Minibinder designs against a Nitrososphaeria hydrogenase maturation protease

The binder covers a largely hydrophobic surface on the hydrogenase maturation protease of a Nitrososphaeria archaeon. A helical stretch rich in leucine and aromatic residues adjoins a group of loops, with charged side chains scattered among them. The binder has 74 residues in three helices.

Target sequence: MLLCKVFIEMVVGISKKLNQLKSLLNAFLEVDFTRYLKDIDFIKSRVFLREASRMSSKLLVLFIGNSLFKDDRIGLIVGEKLKPILEGEGFQVEVLDKSGLSLIDYIEGRELVIIVDSIITSEHQVGEVINVDLDKLESYSVWSPHYMGVPETLKVMEELGIPKPEKLYVIGIEVTDVYTISEEISKELEERLDEISSKVYEMIKSKLYK

Starting binder: MSLVEQSRQLKMVAQKTVETGDKELLKNFLILIKMFKKSVDKARAKGYIEMADDFEKFYEMAMELYNAMDDIIN

Predicted starting complex, target first:
């Protein structure tokens, strides 16, 4: 009797803590700061970036990542490898440790924009190179820190009358860990880096003929 | 990295930490919260007071969430 009551109270106590945690997480996830994309980041982005991006090419490849977060570095690494090759083929190539509204001055008025970034779907093999369907991002279980902001950026461009690119594609590199603070990518990715880079290159080239 | 972008990163790490119970992700979440706080303070110092106030509230929510996760995971 006493032991049974103590066990029941312990289970109820654990359930209460889990319910509180889920409530806190849901409230945290629902906070929306998109109004600030239009005010601060947009103004700074346009002032600092416009001169650099205007005199180059209508064909742009953006390699995006974060150098602090393990596999989130993969887009930067692949970008540095492919940059001289793609630039020799008429592309403007930018390797950016940035995202969000800072991209507007890069992509404004382009004929073709290709964004290369890490992606976590858990539906593909690590290192797989994926053509990401932007129209289905909200219906997918897709996790990326960077191009979850691409639809928002395009929406802001439309609202402000900024010319959007005629064609925009997103190429994802499947990874598992963009959360660990590390300057080194996973060994699995490092070992396949040449393969991944070749697949990214071929997918970029395939966009020219569509 | 902007405050909006950092807030998205905090959300993703928080969600993944809850899903996995991973102690290393919990440590990373706290590190990201501290980096975010420094960014809020910089924005306030530059005169973006209303924005800094809104993100300060988000910082407080992140700390409350961290403490709740830490209590369950550890």
């Amino acid at each position: 009797m006493l032991l049974c009551k103590v066990f029941i109270e312990m289970v109820v106590g654990i359930s209460k803590k889990l319910n509180q945690l889920k409530s806190l997480l849901n409230a945290f996830l629902e906070v929306d700061f998109t109004r600030y994309l239009k005010d601060i980041d947009f103004i700074k982005s346009r002032v600092f970036l416009r001169e650099a991006s205007r005199m180059s090419s209508k064909l742009l490849v953006l390699f995006i990542g974060n150098s602090l977060f393990k596999d989130d570095r993969i887009g930067l690494i692949v970008g540095e490898k492919l940059k001289p090759i793609l630039e020799g083929e008429g592309f403007q190539v930018e390797v950016l440790d940035k995202s969000g509204l800072s991209l507007i001055d890069y992509i404004e008025g382009r004929e073709l924009v290709i964004i290369v970034d890490s992606i976590i779907t858990s539906e593909h093999q690590v290192g797989e190179v994926i053509n990401v369907d932007l129209d289905k991002l909200e219906s997918y279980s897709v996790w990326s820190p960077h191009y979850m902001g691409v639809p928002e950026t395009l929406k802001v461009m439309e609202e402000l009358g900024i010319p959007k690119p005629e064609k925009l594609y997103v190429i994802g590199i499947e990874v598992t860990d963009v959360y660990t603070i590390s300057e080194e990518i996973s060994k699995e990715l490092e070992e396949r880096l040449d393969e991944i880079s070749s697949k990214v290159y071929e997918m970029i080239k395939s966009k020219l003929y569509k | 990295m902007s405050l909006v972008e950092q807030s998205r990163q905090l959300k993703m790490v928080a969600q993944k930490t809850v899903e996995t119970g991973d102690k290393e992700l919990l440590k990373n979440f706290l590190i990201l919260i501290k980096m975010f706080k420094k960014s809020v303070d910089k924005a306030r110092a530059k005169g973006y007071i209303e924005m800094a106030d809104d993100f300060e509230k988000f910082y407080e929510m992140a700390m409350e969430l961290y403490n709740a996760m830490d209590d369950i995971i550890n």

All structures and binding changes come from a structure prediction model's assessment of each interface, not from measurement.

1. With Gln9Arg and Met69Leu, predicted binding is stronger than for the starting design. In helix 1, Arg9 keeps glutamine's contact with target Phe69, reaches target Pro145, forms a salt bridge with target Asp72 and hydrogen-bonds to the backbone of target Val178. In helix 3, Leu69 meets target Leu21 as methionine did. The long, positive arginine is the likelier contributor, though it is not tested alone. Both substitutions are carried forward.

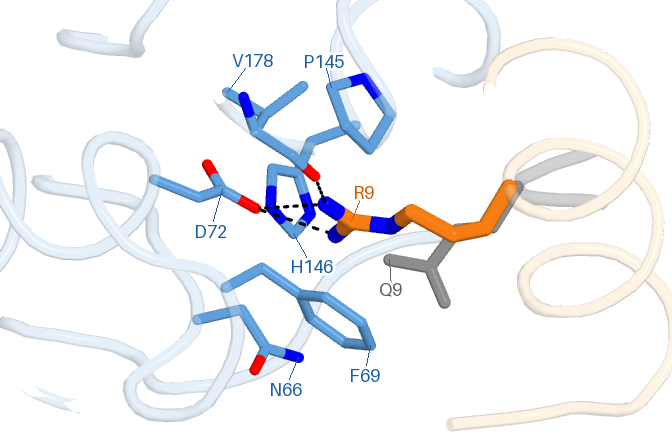
Gln9Arg near target Phe69, Asp72, Pro145 and Val178, with the old side chain gray, the new one orange and target residues blue. Throughout, dashed lines are the polar contacts of just the one model drawn; the text goes by what most predictions agree on, which may be fewer bonds.

2. Arg8Tyr with Arg9Phe is expected to be a weaker binder than the best design so far. Tyr8 gives up arginine's hydrogen bonds to the backbone of target Val142 and Ser144. Phe9 still rests against target Phe69 and Pro145 but loses the salt bridge and backbone bond, suggesting that packing alone cannot replace these polar links.

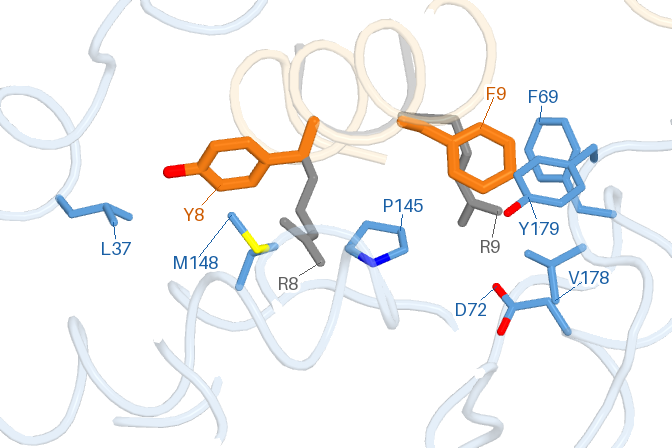
Arg9Phe and Arg8Tyr among target Phe69, Asp72, Pro145 and Met148.

3. Lys16Ile and Leu65Met lower the predicted affinity. Binder position 16, in helix 1, contacts target Tyr179 either way. In helix 3, Met65 keeps target Leu24 and Leu25 but exchanges target Phe28 for Leu21. Leaving that ring may be costly, as may removing the lysine's charge.

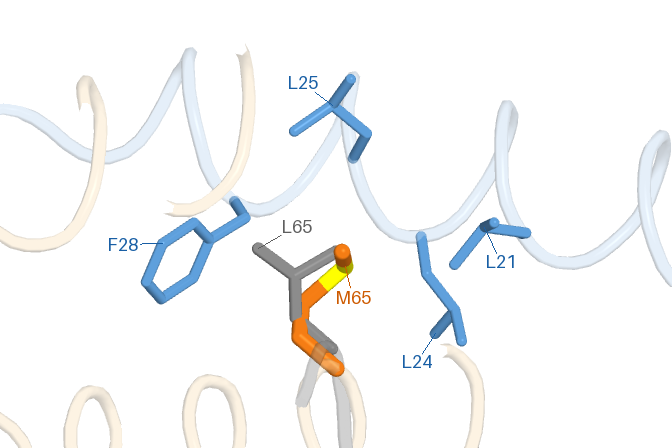
Leu65Met beside target Leu21, Leu24, Leu25 and Phe28.

4. Glu5Ile and Val13Ile, both in helix 1, come out behind in the prediction. Ile5 gains contact with target Met148 but cannot make glutamate's hydrogen bond to target Ser99, a plausible cost. Ile13 stays on target Tyr179, while binder Met1 and Phe29 part from target Phe69 and Phe28, respectively.

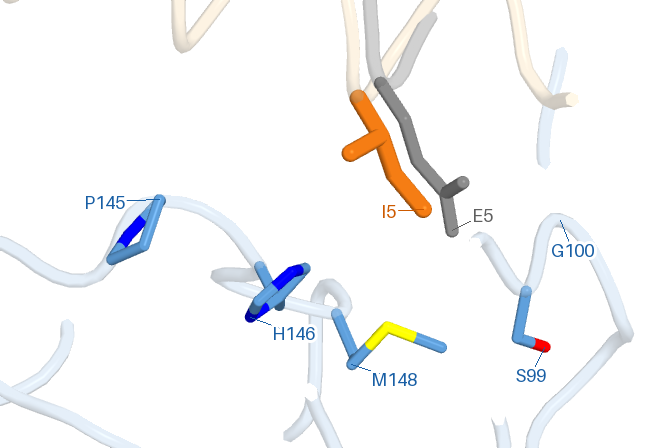
Glu5Ile near target Ser99, His146 and Met148.

5. The design with Leu3Asp, Met51Leu and Leu69Arg is far inferior by the score. It cannot be placed reliably on the target, so its contacts are unknown. Beforehand, binder Leu3 makes no lasting contact, Met51 lies on target Tyr36, and Leu69 on target Leu21. Putting a charge against that leucine is one possible cause.

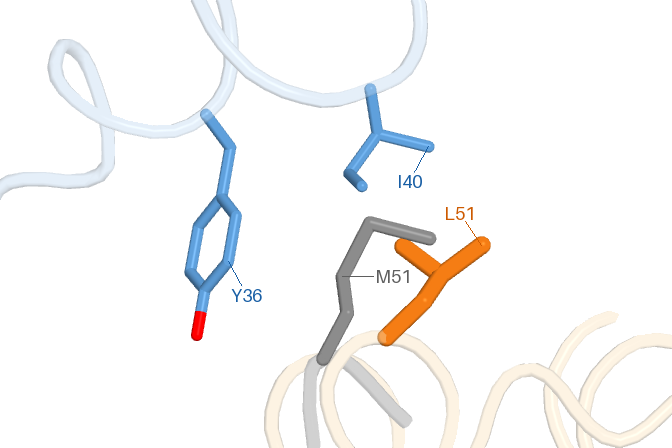
Met51Leu near target Tyr36 and Ile40, with the variant laid onto the earlier design's pose.

6. Phe58Ile and Met61Lys, in helix 3, weaken predicted binding. Ile58 reaches the same target residues as phenylalanine (Phe28, Val31 and Phe33), while Lys61 loses methionine's contact with target Ala27. A smaller side chain may fill this hydrophobic patch less well, although the new charge could also matter.

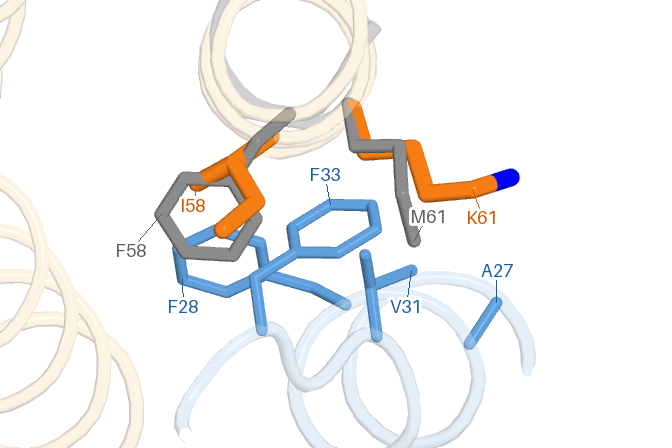
Phe58Ile and Met61Lys beside target Ala27, Phe28, Val31 and Phe33.

7. Val4Phe and Phe29Tyr leave predicted affinity about unchanged and are not kept. The larger Phe4 lies against target Phe33, Tyr36 and Leu37, which valine only grazed. In helix 2, Tyr29 makes weaker contact with target Phe28 than phenylalanine did, so a gain and a loss may cancel.

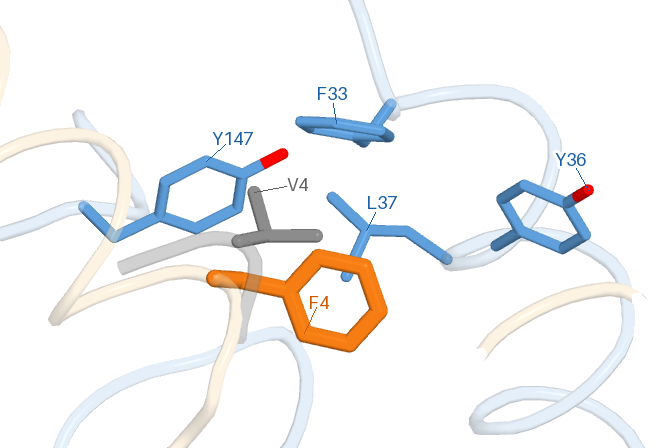
Val4Phe near target Phe33, Tyr36 and Leu37.

8. Leu3Phe, Arg8Asn and Leu10Ala come out about level in the prediction and are set aside. Binder position 3 remains off the interface, Asn8 loses arginine's bonds to the target backbone, and Ala10 only brushes target Phe28. Binder Glu5 gains a hydrogen bond to target His146. Unless that compensates, neither Arg8 nor Leu10 seems essential.

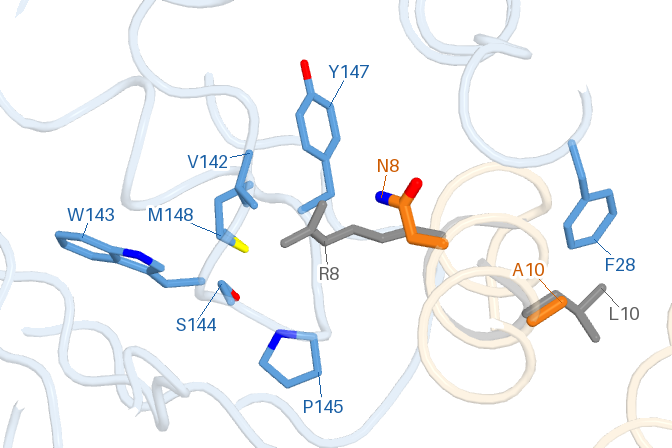
Arg8Asn and Leu10Ala with target Phe28, Val142, Ser144 and Pro145.

9. With Phe58Leu and Ala62Asp, predicted binding is much weaker. Leu58 keeps target Val31 but loses target Phe28 and Phe33. Asp62 loses alanine's contact with target Phe28, and binder Ala14 and Phe29 leave that ring too. A carboxylate is costly to bury and, together with the smaller residue at 58, probably disrupts this hydrophobic cluster.

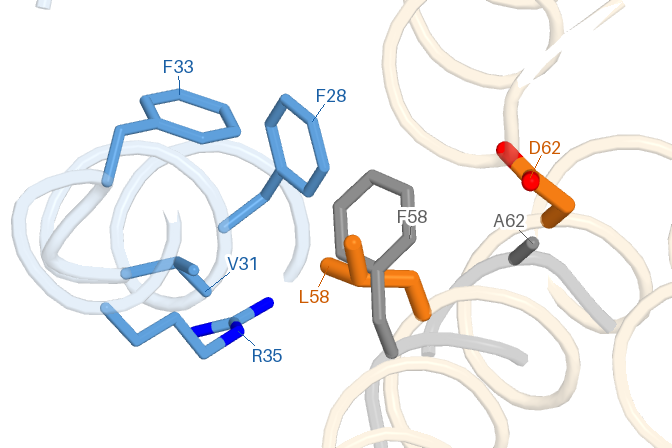
Phe58Leu and Ala62Asp near target Phe28, Val31 and Phe33.

10. Ile31Lys and Glu64Lys raise the predicted affinity, and both are carried forward. In helix 2, Lys31 contacts target Ile181 as isoleucine did, presumably through its carbon chain. In helix 3, Lys64 touches target Leu24 more lightly than glutamate, and binder Ile72 regains target Leu18. These small shifts do not clearly explain the gain; the added positive charge may contribute.

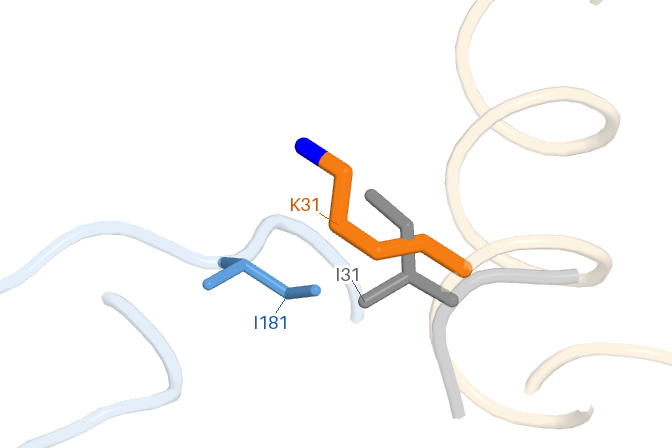
Ile31Lys beside target Ile181.

11. Glu24Lys, Phe55Tyr and Leu65Ile roughly tie with the best design so far by the score and are not adopted. Binder position 24 has no stable target partner before or after. Tyr55 preserves the aromatic contacts with target Phe33 and Tyr36. Ile65 loses target Leu25 but keeps target Leu24 and Phe28, which may be enough.

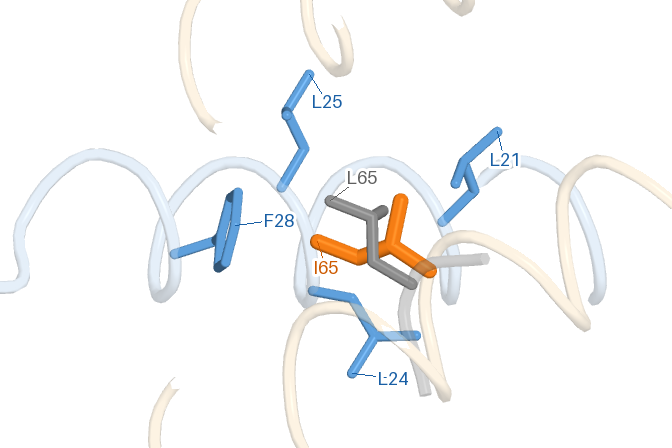
Leu65Ile among target Leu21, Leu24, Leu25 and Phe28.

12. Leu10Arg, Lys11Phe and Asp54Asn give a far lower predicted affinity, with no dependable binding arrangement. In the parent, Leu10 and Lys11 lie against target Phe28, and Lys11 hydrogen-bonds to the backbone of target Leu29 and Val31. Asp54 forms a salt bridge with target Arg35 and a hydrogen bond with target Tyr36. Adding a charge beside the ring, removing lysine's donor group or neutralizing the aspartate could each do harm.

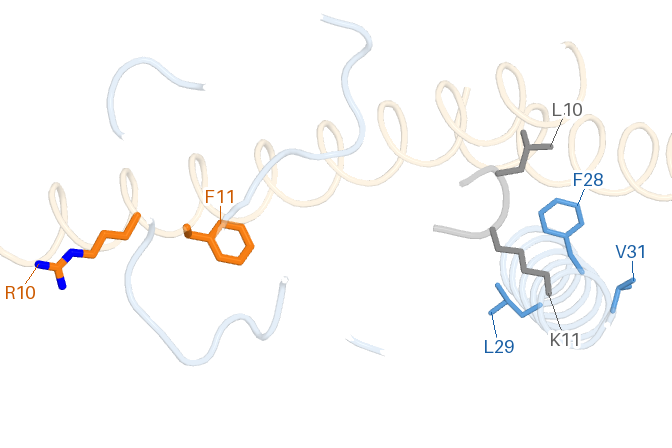
Lys11Phe and Leu10Arg near target Phe28, Leu29 and Val31, with the variant laid onto the earlier design's pose.

13. Asn28Ser with Phe55Tyr is inferior by the score. Binder Ser28 settles against target Ile181, which asparagine only skimmed, and Tyr55 keeps target Phe33 and Tyr36. Binder Ile72 loses target Leu18, but the contacts offer no clear explanation.

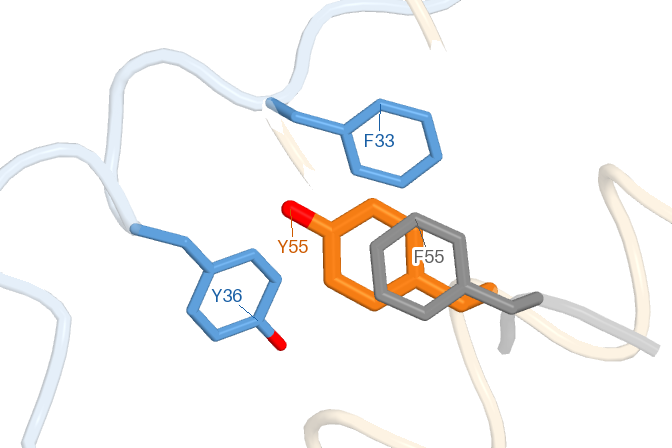
Phe55Tyr beside target Phe33 and Tyr36.

14. The design carrying Leu10Arg, Asp54Met and Phe58Lys is expected to be a much weaker binder. Its placement is too uncertain for contacts to be read. Charges replace the hydrophobic side chains that met target Phe28, and methionine cannot form aspartate's salt bridge with target Arg35. Leu10Arg also appears in design 12, which makes it a suspect without isolating it.

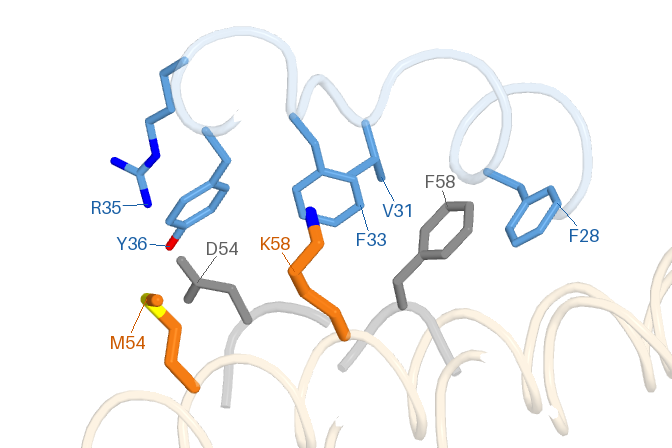
Phe58Lys and Asp54Met near target Phe28, Phe33, Arg35 and Tyr36, with the variant laid onto the earlier design's pose.

15. Leu10Ala, Asn28Ser and Met61Gln come out ahead in the prediction, and all are carried forward. The smaller Ala10 still contacts target Phe28. Binder Ser28 lies against target Ile181 and hydrogen-bonds to its backbone, while Gln61 loosens methionine's contacts with target Ala27, Phe28 and Val31. The new bond may help, but serine does not form it in design 13, and Leu10Ala brings no net gain in design 8. The benefit may therefore depend on Gln61 or on the combination.

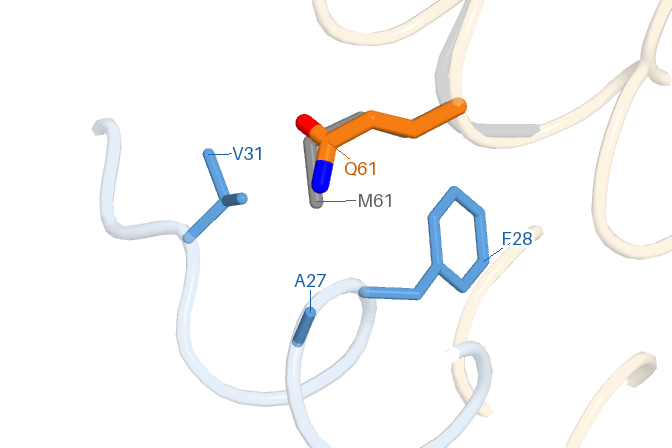
Met61Gln near target Ala27, Phe28 and Val31.

16. With Ala10Gly, Ala68Leu and Ile72Ala, predicted affinity is lower. Gly10 scarcely reaches target Phe28. Near the end of helix 3, Leu68 gains packing against target Gln20 and Leu21, but Ala72 loses isoleucine's hold on target Lys17 and Leu21. The packing removed may outweigh the packing added, and glycine may also destabilize helix 1.

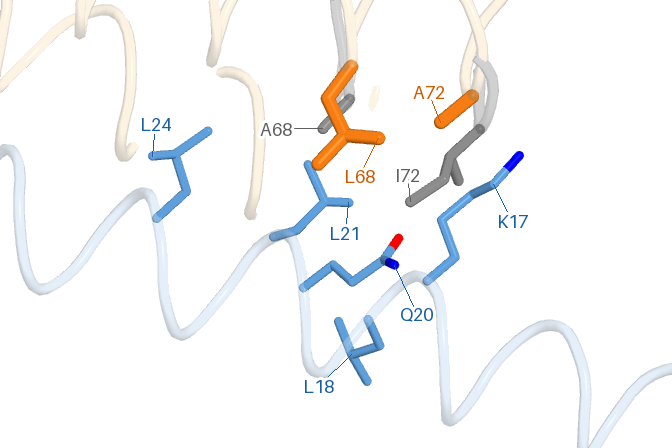
Ala68Leu and Ile72Ala near target Lys17, Gln20 and Leu21.

17. Ala10Phe, Phe55His and Leu69Phe fall far behind in the prediction. Each keeps its target partners: Phe28 for binder position 10, Phe33 and Tyr36 for 55, and Leu21 for 69. Contacts shift near the start of helix 1, where Met1 loses target Phe69 and Arg8 trades a backbone bond to target Ser141 for a salt bridge with target Glu152. Crowding by the added rings or histidine's polarity may be responsible, but the contacts do not explain so large a drop.

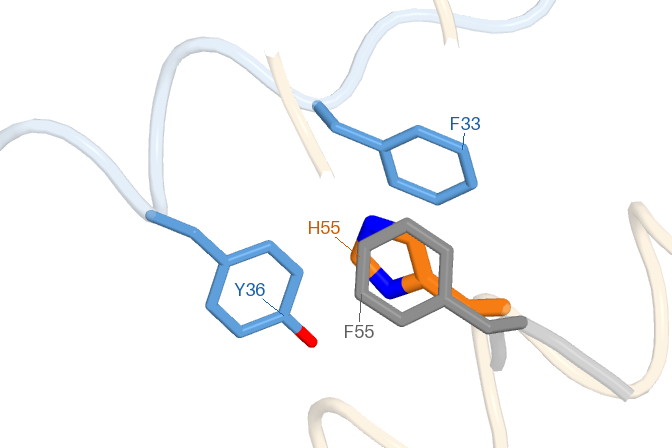
Phe55His beside target Phe33 and Tyr36.

18. Glu24Lys and Leu65Ile leave predicted binding essentially the same and are not kept. Binder Lys24 stays clear of the target, and Ile65 again gives up target Leu25 while retaining target Leu24 and Phe28. Binder Gln61 gains contact with that phenylalanine as binder Ala10 and Phe29 lose it. As in design 11, either branched side chain seems acceptable at 65.

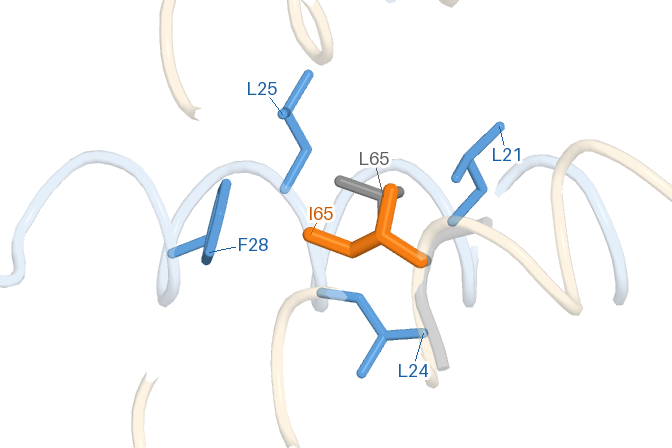
Leu65Ile with target Leu21, Leu24, Leu25 and Phe28.

Design 15 is the best overall, with far stronger predicted binding than the start and a confidently modelled interface. It carries Gln9Arg, Leu10Ala, Asn28Ser, Ile31Lys, Met61Gln, Glu64Lys and Met69Leu.

Final binder: MSLVEQSRRAKMVAQKTVETGDKELLKSFLKLIKMFKKSVDKARAKGYIEMADDFEKFYEQAMKLYNALDDIIN

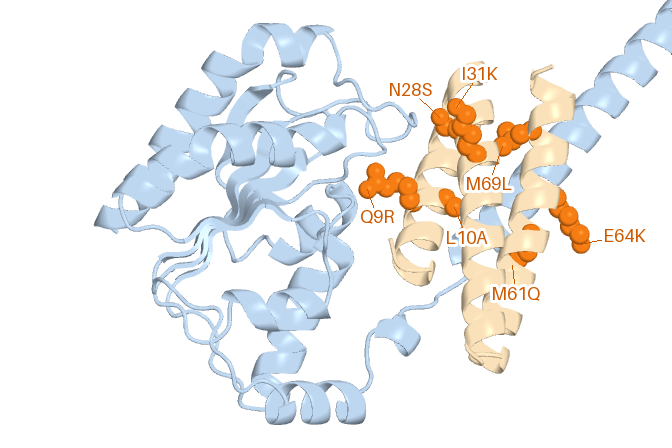
The final complex, with the target pale blue, the binder pale orange and side chains that differ from the start as orange spheres.

The predictions favor a hydrophobic enclosure around target Phe28, with phenylalanine at binder position 58, alanines at 10, 14 and 62, and leucine or isoleucine at 65. On either side, they favor aliphatic residues at binder positions 69 and 72 against target Leu21, and phenylalanine at 55 against target Phe33 and Tyr36.

Around this core, the favored designs make specific polar contacts: binder Arg9 with target Asp72 and the Val178 backbone, binder Lys11 with the backbone of target Leu29 and Val31, binder Asp54 with target Arg35 and Tyr36, and binder Glu5 with target Ser99. Binder Ser28 can bond to the backbone of target Ile181, depending on context, while binder positions 4, 8 and 24 appear more permissive.

Because every design combines substitutions, these preferences are inferences. The predictions argue against charges at binder positions 10, 58, 62 and 69, added rings at 10 and 69, smaller side chains at 58 and 72, and giving up the polar contacts at 5, 9, 11 and 54.